# Minibinder designs against an RNA-binding protein from Rhodoferax

Target, an RNA-binding protein from Rhodoferax: MQSFELTSHMLTMGGAFYPTGYVFAMFPSLEDAQQVVKRLPTEKHDKPTMLLPAEAVLGQLVHTLGAADTPLPSVGTEGATVRQYAELASKGHCALMVHAPNAKDTEAVMEVVRSVPFSCARKYRTLVIEDLT

Starting binder: KRFYFFLSAGSAEAILEALLNDDSPAFREATKAAIIAVKAFKAAHPLAGKDDLKVTQRPKGKYYDAEIILKGEIYRMEIEVN

The predicted pose of the binder on its target:
């Protein structure tokens, strides 16, 4: 597991947060997220699982709302998801980003995520965001 | 629970058809619903051109609630797959 650092491959051309190939899940507490990390399969070195404390969500992801090429914040689904994440982070929720490029990996990740309290989960696919339950 | 598709009206059907090869049955079904919704929408709005479409699909029992957003306007329909 690696500390979160926002990189350009997690952004659209317009600067919106869009980590293609990842499951993004939020949890009420750091302890819940840490249990998920312990239960997930061993990370691959080139696609590590990333933990975002509430501070990282508020300090890094919220900036993507104002970093687009346009002068106005995004009002599309990408921006709406980040606003939801920021609202949860303001209440102390944290996040995990887990690389899960296919349906089998997504199911394996979500089996673990559902084993603890979680606040939301989404899979970012090329051109599609999928709500997970 | 919901799927949010980011499409162009001019290429939406071609992109959605390519997505039917996905491993996820739930995603394939939502994509089929999106194809039906886009076809119905374009028949009713022949001047949509190449504008951006956002298509939301939400399963509701045996069918899908679909929303298509074009230039900020929201068009809602109920889609039965099959």
């Amino acid at each position: 597991m690696q500390s979160f650092e926002l990189t350009s491959h997690m952004l659209t051309m317009g600067g919106a947060f869009y980590p293609t190939g990842y499951v993004f899940a939020m949890f009420p507490s750091l302890e819940d997220a840490q249990q998920v990390v312990k239960r997930l399969p061993t990370e691959k070195h080139d696609k590590p699982t990333m933990l975002l404390p509430a501070e990282a969500v508020l300090g890094q992801l919220v900036h993507t709302l104002g970093a687009a090429d346009t002068p106005l914040p995004s009002v599309g689904t990408e921006g709406a998801t980040v606003r939801q994440y920021a609202e949860l982070a303001s209440k102390g929720h944290c996040a995990l980003m887990v690389h899960a490029p296919n349906a089998k990996d997504t199911e394996a990740v979500m089996e673990v995520v559902r084993s603890v309290p979680f606040s939301c989960a989404r899979k970012y696919r090329t051109l599609v965001i999928e709500d997970l339950t | 629970k919901r799927f949010y598709f980011f499409l162009s009206a001019g290429s939406a059907e071609a992109i959605l058809e390519a997505l039917l090869n996905d491993d996820s049955p739930a995603f394939r079904e939502a994509t089929k619903a999106a194809i039906i919704a886009v076809k119905a929408f374009k028949a009713a709005h022949p001047l949509a051109g190449k504008d951006d479409l956002k298509v939301t699909q939400r399963p509701k029992g045996k069918y899908y609630d679909a929303e298509i957003i074009l230039k900020g306007e929201i068009y809602r329909m109920e889609i039965e797959v099959n």

All structures and outcomes described here were predicted computationally, and none has been checked by experiment.

## 1. Tyr4 to Arg

Binder Tyr4, in the first strand, was changed to Arg. The tyrosine had rested against target Thr77 and Ile129, paired backbones with Ile129 and hydrogen-bonded to Asp131. Predicted affinity fell sharply. The binder could not be placed reliably, perhaps because a flexible, charged side chain suited this partly nonpolar patch poorly.

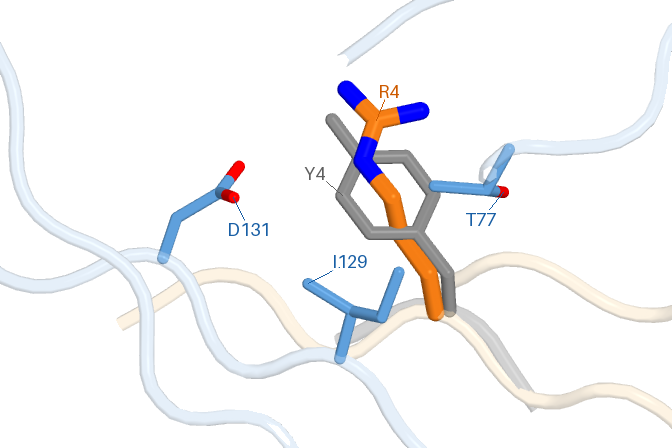
Tyr4 to Arg near target Thr77, Ile129 and Asp131, with the old side chain gray, the new one orange and target residues blue. Throughout, dashed lines are the polar contacts of just the one model drawn; the discussion ignores those that don't recur across predictions.

## 2. Asp22 to Ala

Ala replaced binder Asp22, a loop residue that had formed a salt bridge with target Arg125. The edit was predicted to be severely damaging. No dependable complex emerged, suggesting that the charge pair helped anchor the loop.

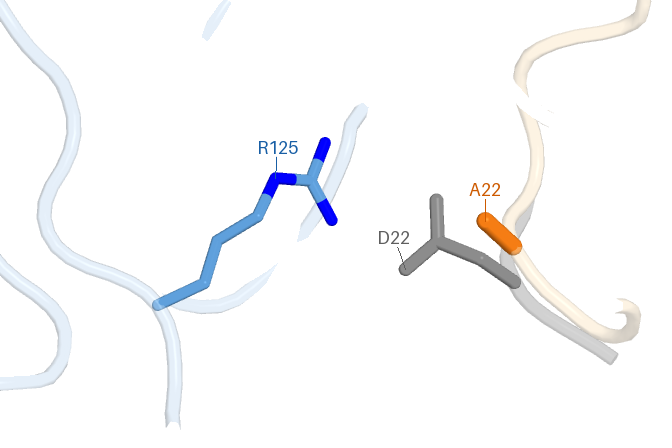
Asp22 to Ala, overlaid on the earlier pose, with target Arg125.

## 3. Phe3 to Ile, Tyr4 to His, Asp22 to Gly

Three binder residues changed together. Phe3 had lain against target Glu130, Tyr4 had touched Thr77, Ile129 and Asp131, and Asp22 had paired with Arg125. Predicted affinity fell far below that of the starting design. The binding mode became uncertain, and no single edit could be blamed.

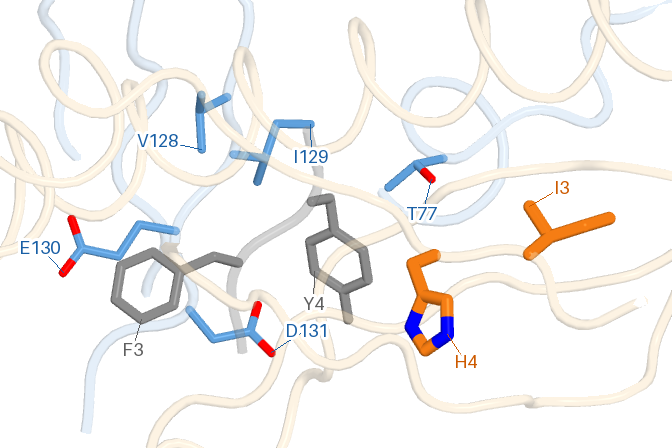
Tyr4 to His and Phe3 to Ile, overlaid on the earlier pose, with target Thr77 and Val128 through Asp131.

## 4. Lys1 to Val, Phe6 to Ile, Phe27 to His

Before these edits, binder Lys1 had shared a backbone hydrogen bond with target Asp131. Binder Phe6 had nestled among target Tyr18, Thr77, Glu78, Leu127, Val128 and Ile129, while binder Phe27 covered target Arg125 and Val128. The combination was predicted to be highly damaging. Losing two phenyl rings may explain the lack of a credible complex, although the effects were not separated.

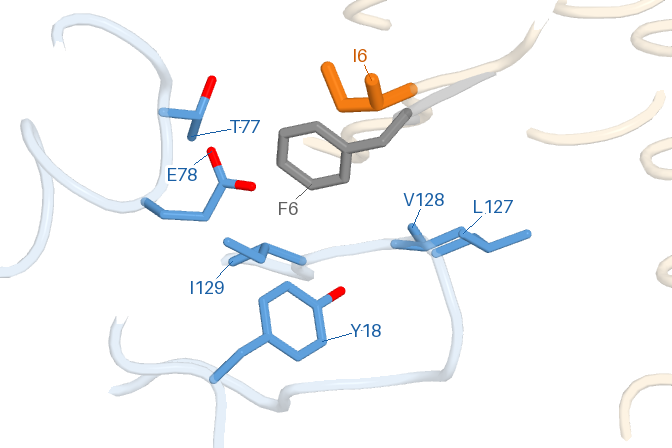
Phe6 to Ile, overlaid on the earlier pose, with target Tyr18, Thr77, Glu78 and Leu127 through Ile129.

## 5. Phe27 to Lys

Phe27, which reached from the binder's second helix to target Arg125 and Val128, became Lys. A steep fall in predicted affinity followed. The interface was unresolved, plausibly because lysine removed a flat nonpolar surface and brought positive charge near the arginine.

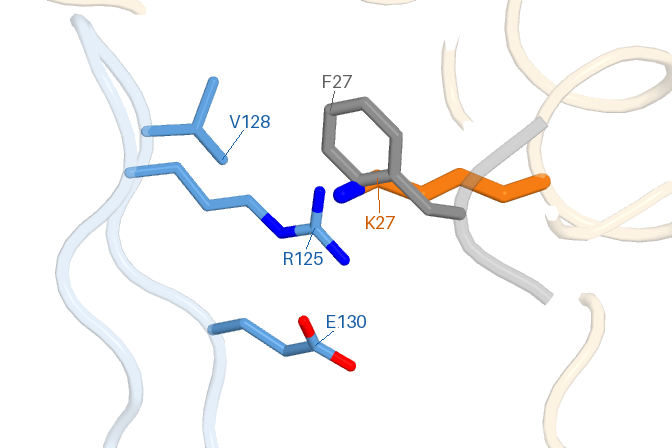
Phe27 to Lys, overlaid on the earlier pose, with target Arg125, Val128 and Glu130.

## 6. Phe27 to Ile

Ile took the place of the same binder ring beside target Arg125 and Val128. This was predicted to be very damaging. With no reliable placement even for a nonpolar substitute, hydrophobicity alone seemed insufficient; branched isoleucine lacks the ring's reach and flat face.

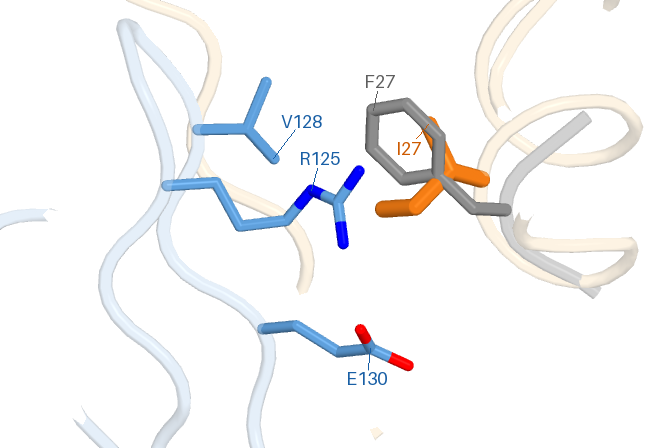
Phe27 to Ile with target Arg125, Val128 and Glu130.

## 7. Phe3 to Ser

Binder Phe3, lying against target Glu130, was changed to Ser. Predicted affinity fell by a wide margin. No clear binding mode remained, possibly because a small polar side chain left the neighboring target strand uncovered.

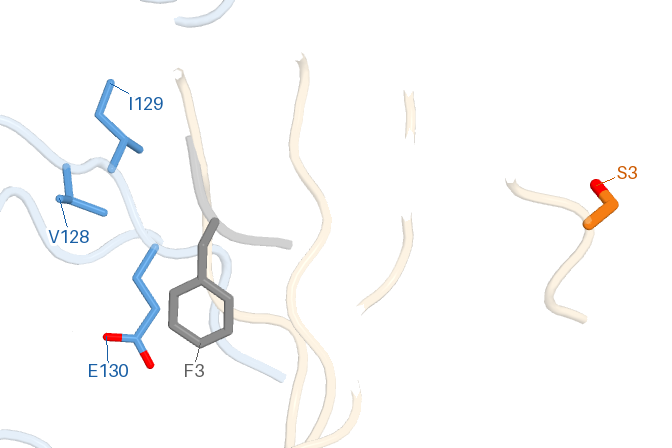
Phe3 to Ser, overlaid on the earlier pose, with target Val128, Ile129 and Glu130.

## 8. Phe27 to Asn

Asn was substituted for binder Phe27 at its contact with target Arg125 and Val128. The edit was predicted to be strongly damaging and left the docking uncertain. Together with Lys and Ile, this short amide pointed to a need for a broad aromatic surface.

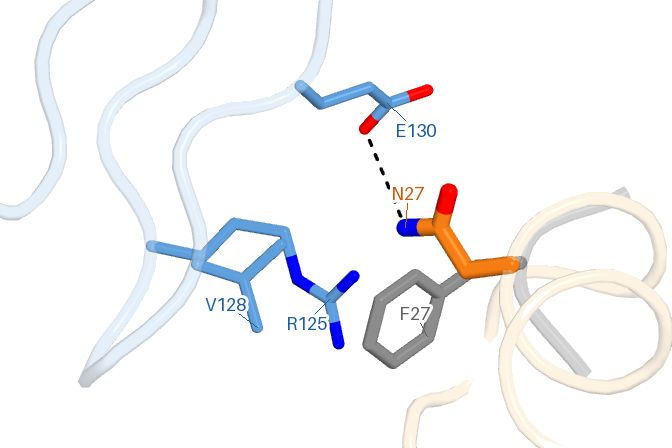
Phe27 to Asn with target Arg125, Val128 and Glu130.

## 9. Phe3 to Ile

Binder Phe3, the neighbor of target Glu130, became Ile, this time alone. Predicted affinity fell heavily, so the starting binder remained the best design so far. No trustworthy complex was obtained. Since isoleucine generally suits strands, the likelier problem was the loss of the ring's shape.

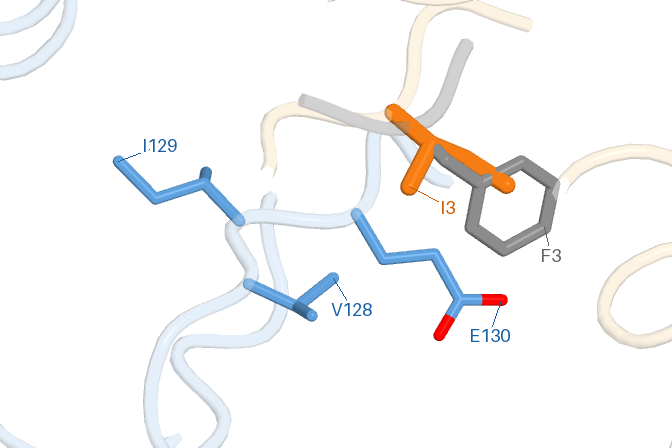
Phe3 to Ile with target Val128, Ile129 and Glu130.

## 10. Asp52 to Glu

Asp52, in the binder's second strand and without a stable target contact, was lengthened to Glu. Predicted affinity rose, and the edit was carried forward. Glu52 made no lasting contact either, and binder Arg2 lost its salt bridge to target Asp131, so the contacts did not explain the gain.

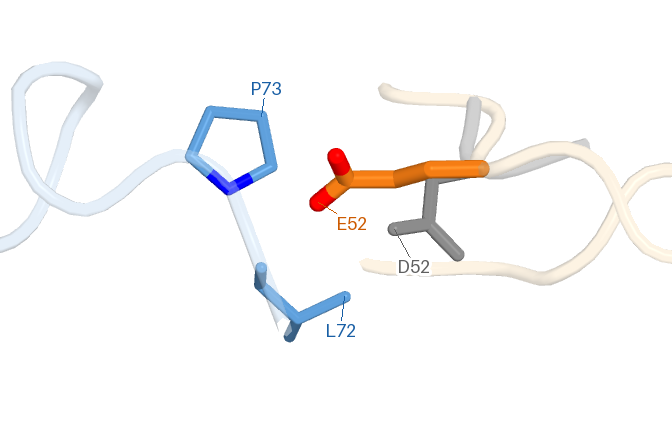
Asp52 to Glu with target Leu72 and Pro73.

## 11. Phe3 to Tyr, Glu52 to Asp, Thr56 to Asp

Of these three binder residues, only Phe3 had consistently touched the target, at Glu130. Against design 10, the set was predicted to be severely damaging. The binder had no convincing position, and the added hydroxyl, the reversal at 52 or the new charge at 56 could each have contributed.

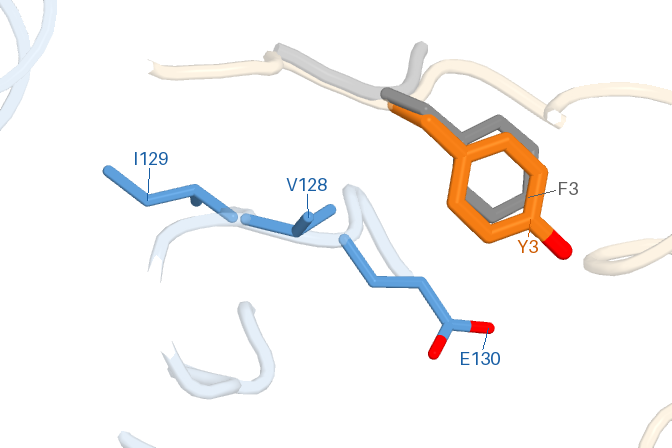
Phe3 to Tyr with target Val128, Ile129 and Glu130.

## 12. Tyr4 to Thr

Thr replaced binder Tyr4, which in design 10 had touched and hydrogen-bonded to target Ile129 and Asp131. Predicted affinity fell greatly. Thr4 kept the backbone bond to Ile129 and touched target Thr77, but lost the packing against Ile129 and the contacts with Asp131, probably through its shorter reach. Binder Arg2 regained its salt bridge to Asp131 while nearing the like-charged target Arg122.

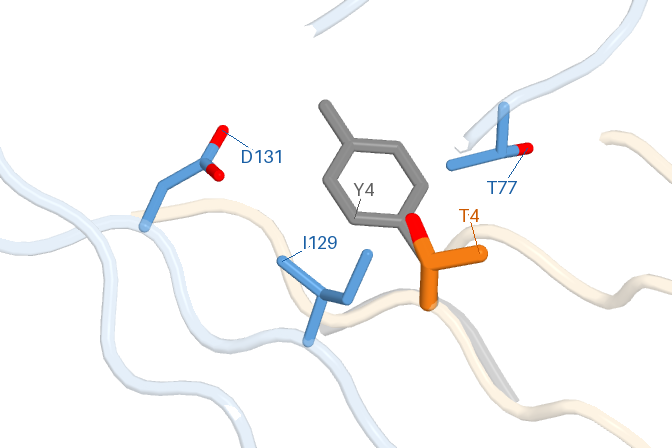
Tyr4 to Thr with target Thr77, Ile129 and Asp131.

## 13. Phe6 to Trp

Binder Phe6 was enlarged to Trp. It had filled the site formed by target Tyr18, Thr77, Glu78 and Leu127 through Ile129. The change was predicted to be highly damaging. No well-defined complex formed, suggesting that the site was too tight for a double ring.

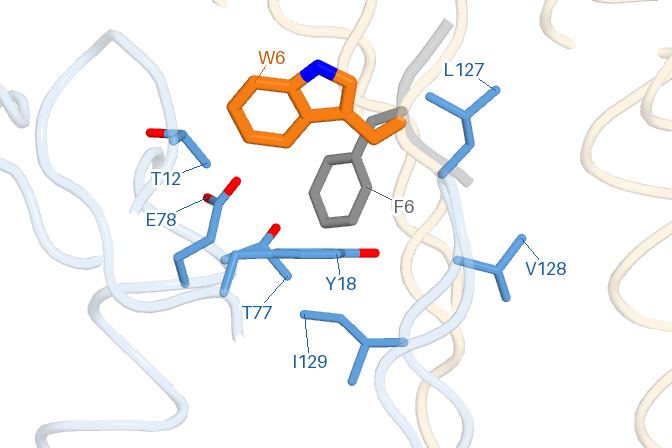
Phe6 to Trp with target Thr12, Tyr18, Thr77, Glu78 and Leu127 through Ile129.

## 14. Phe6 to Ala

Binder Phe6, which occupied that site and paired backbones with target Leu127, was shortened to Ala. Predicted affinity fell far below that of the best design so far. The binder's placement was unreliable; a methyl group presumably left most of the site empty.

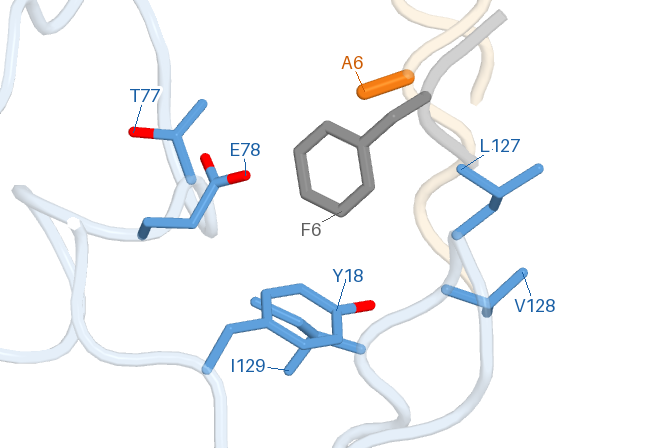
Phe6 to Ala with target Tyr18, Thr77, Glu78 and Leu127 through Ile129.

## 15. Lys1 to Ser, Tyr4 to Thr, Leu19 to Met

In design 10, binder Lys1 had only grazed target Asp131 and Thr133, and binder Tyr4 had engaged target Ile129 and Asp131. Leu19, in the binder's first helix, had brushed target Thr126 and Val128. The three edits were predicted to be strongly advantageous as a set, and all were kept.

Ser1 touched target Glu130 and hydrogen-bonded to it and to the Asp131 backbone. Thr4 retained the backbone bond to target Ile129, and Met19 settled against Val128. Binder Phe3 also reached Val128, and binder Arg2 recovered its salt bridge to Asp131. Because Thr4 alone had been unfavorable, the gain probably involved serine's hydrogen bonds, flexible methionine's closer fit, or an interplay among the edits.

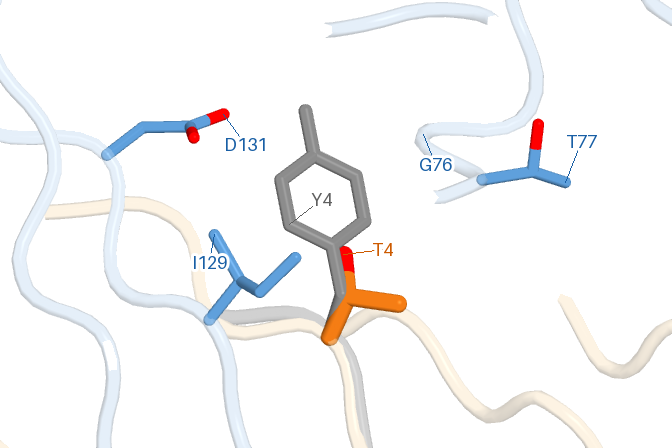
Tyr4 to Thr with target Gly76, Thr77, Ile129 and Asp131.

## 16. Lys50 to Ile

Lys50, a binder loop residue with no persistent target contact, became Ile. Predicted affinity rose over design 15, making this the best design so far. Ile50 also lacked a stable contact, but binder Glu52 now lay against target Thr77 and hydrogen-bonded to its side chain and backbone. Binder Ser1 lost its contacts with target Glu130 and Asp131. The edit may have acted indirectly, by repositioning the second strand.

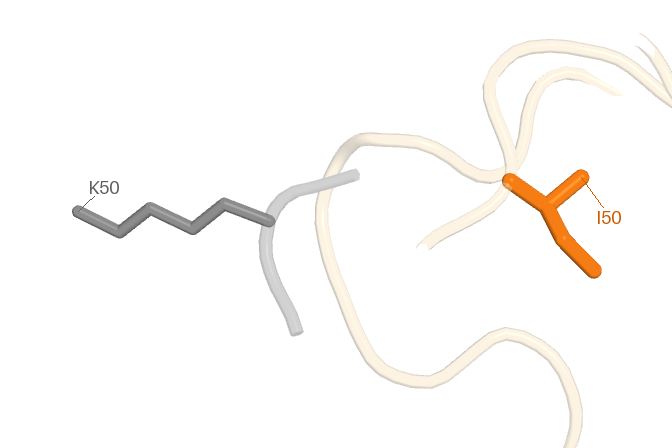
Lys50 to Ile, with the old binder overlaid on the new pose and no target residue near enough to draw.

## 17. Arg2 to Trp, Phe6 to Asp, Glu52 to Ala

Before these edits, binder Arg2 had touched and paired backbones with target Asp131, and binder Phe6 had filled the site beside target Tyr18. Binder Glu52 had bonded to target Thr77, close to the like-charged Glu78. Predicted affinity fell, and the edits were not kept.

The binder shifted on the target. Trp2 kept the backbone bond and spread over target Gly76, Arg122, Ile129 and Asp131. Asp6 held on to target Leu127 but lost the ring's other packing and put negative charge near Glu78. Binder Ala52 and Lys54 no longer bonded to target Thr77, while binder Met19 gained contact with target Leu127. The losses probably outweighed the new packing, though no edit was isolated.

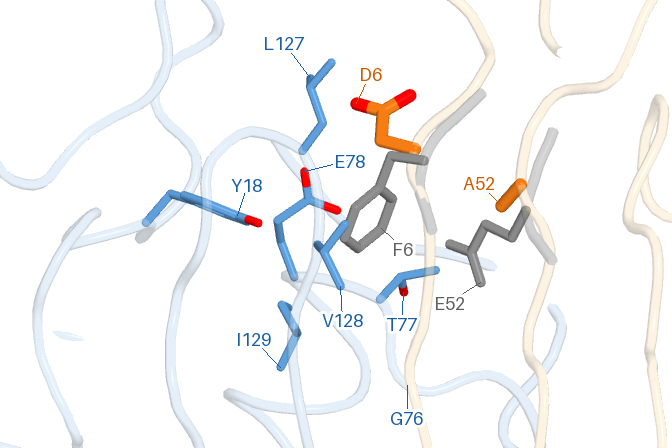
Phe6 to Asp and Glu52 to Ala with target Tyr18, Gly76 through Glu78 and Leu127 through Ile129.

## The best design overall

Design 16 ranked highest, with predicted affinity far above the start. It carried Lys1 to Ser, Tyr4 to Thr, Leu19 to Met, Lys50 to Ile and Asp52 to Glu, and its interface was modelled with confidence.

Final binder: SRFTFFLSAGSAEAILEAMLNDDSPAFREATKAAIIAVKAFKAAHPLAGIDELKVTQRPKGKYYDAEIILKGEIYRMEIEVN

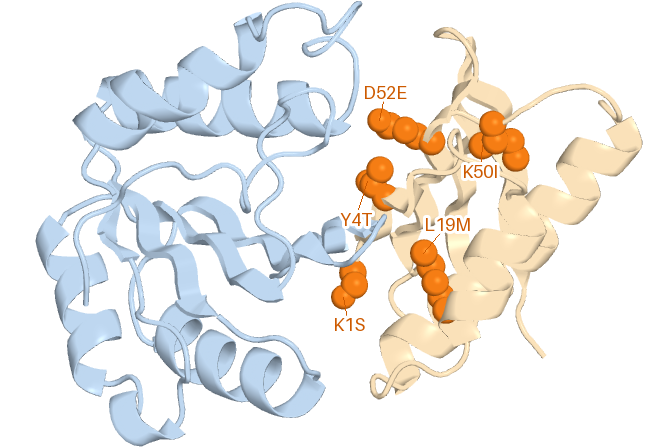
The final complex, with the target pale blue, the binder pale orange and side chains that differ from the start as orange spheres.

## What this target wants from a binder

The predictions favored a binder strand paired with target Leu127, Ile129 and Asp131 through the backbones of binder positions 6, 4 and 2. Phenylalanine was preferred at binder position 6, in the site beside target Tyr18; at 3, over target Val128 and Glu130; and at 27, over target Arg125 and Val128. Binder Phe5 and Met19 completed the nonpolar cover of Val128.

Around this core, the predictions favored an acidic binder residue 22 opposite target Arg125. The best design also had hydrogen bonds from binder Glu52 and Lys54 to target Thr77, and from binder Asp23 to the backbone of target Ala103. Binder position 4 depended on context, as Thr did well only alongside Ser1 and Met19.

The predictions argued against replacing the rings at binder positions 3, 6 and 27 with smaller, branched or charged side chains, enlarging position 6, putting Arg at 4, or removing the negative charge at 22.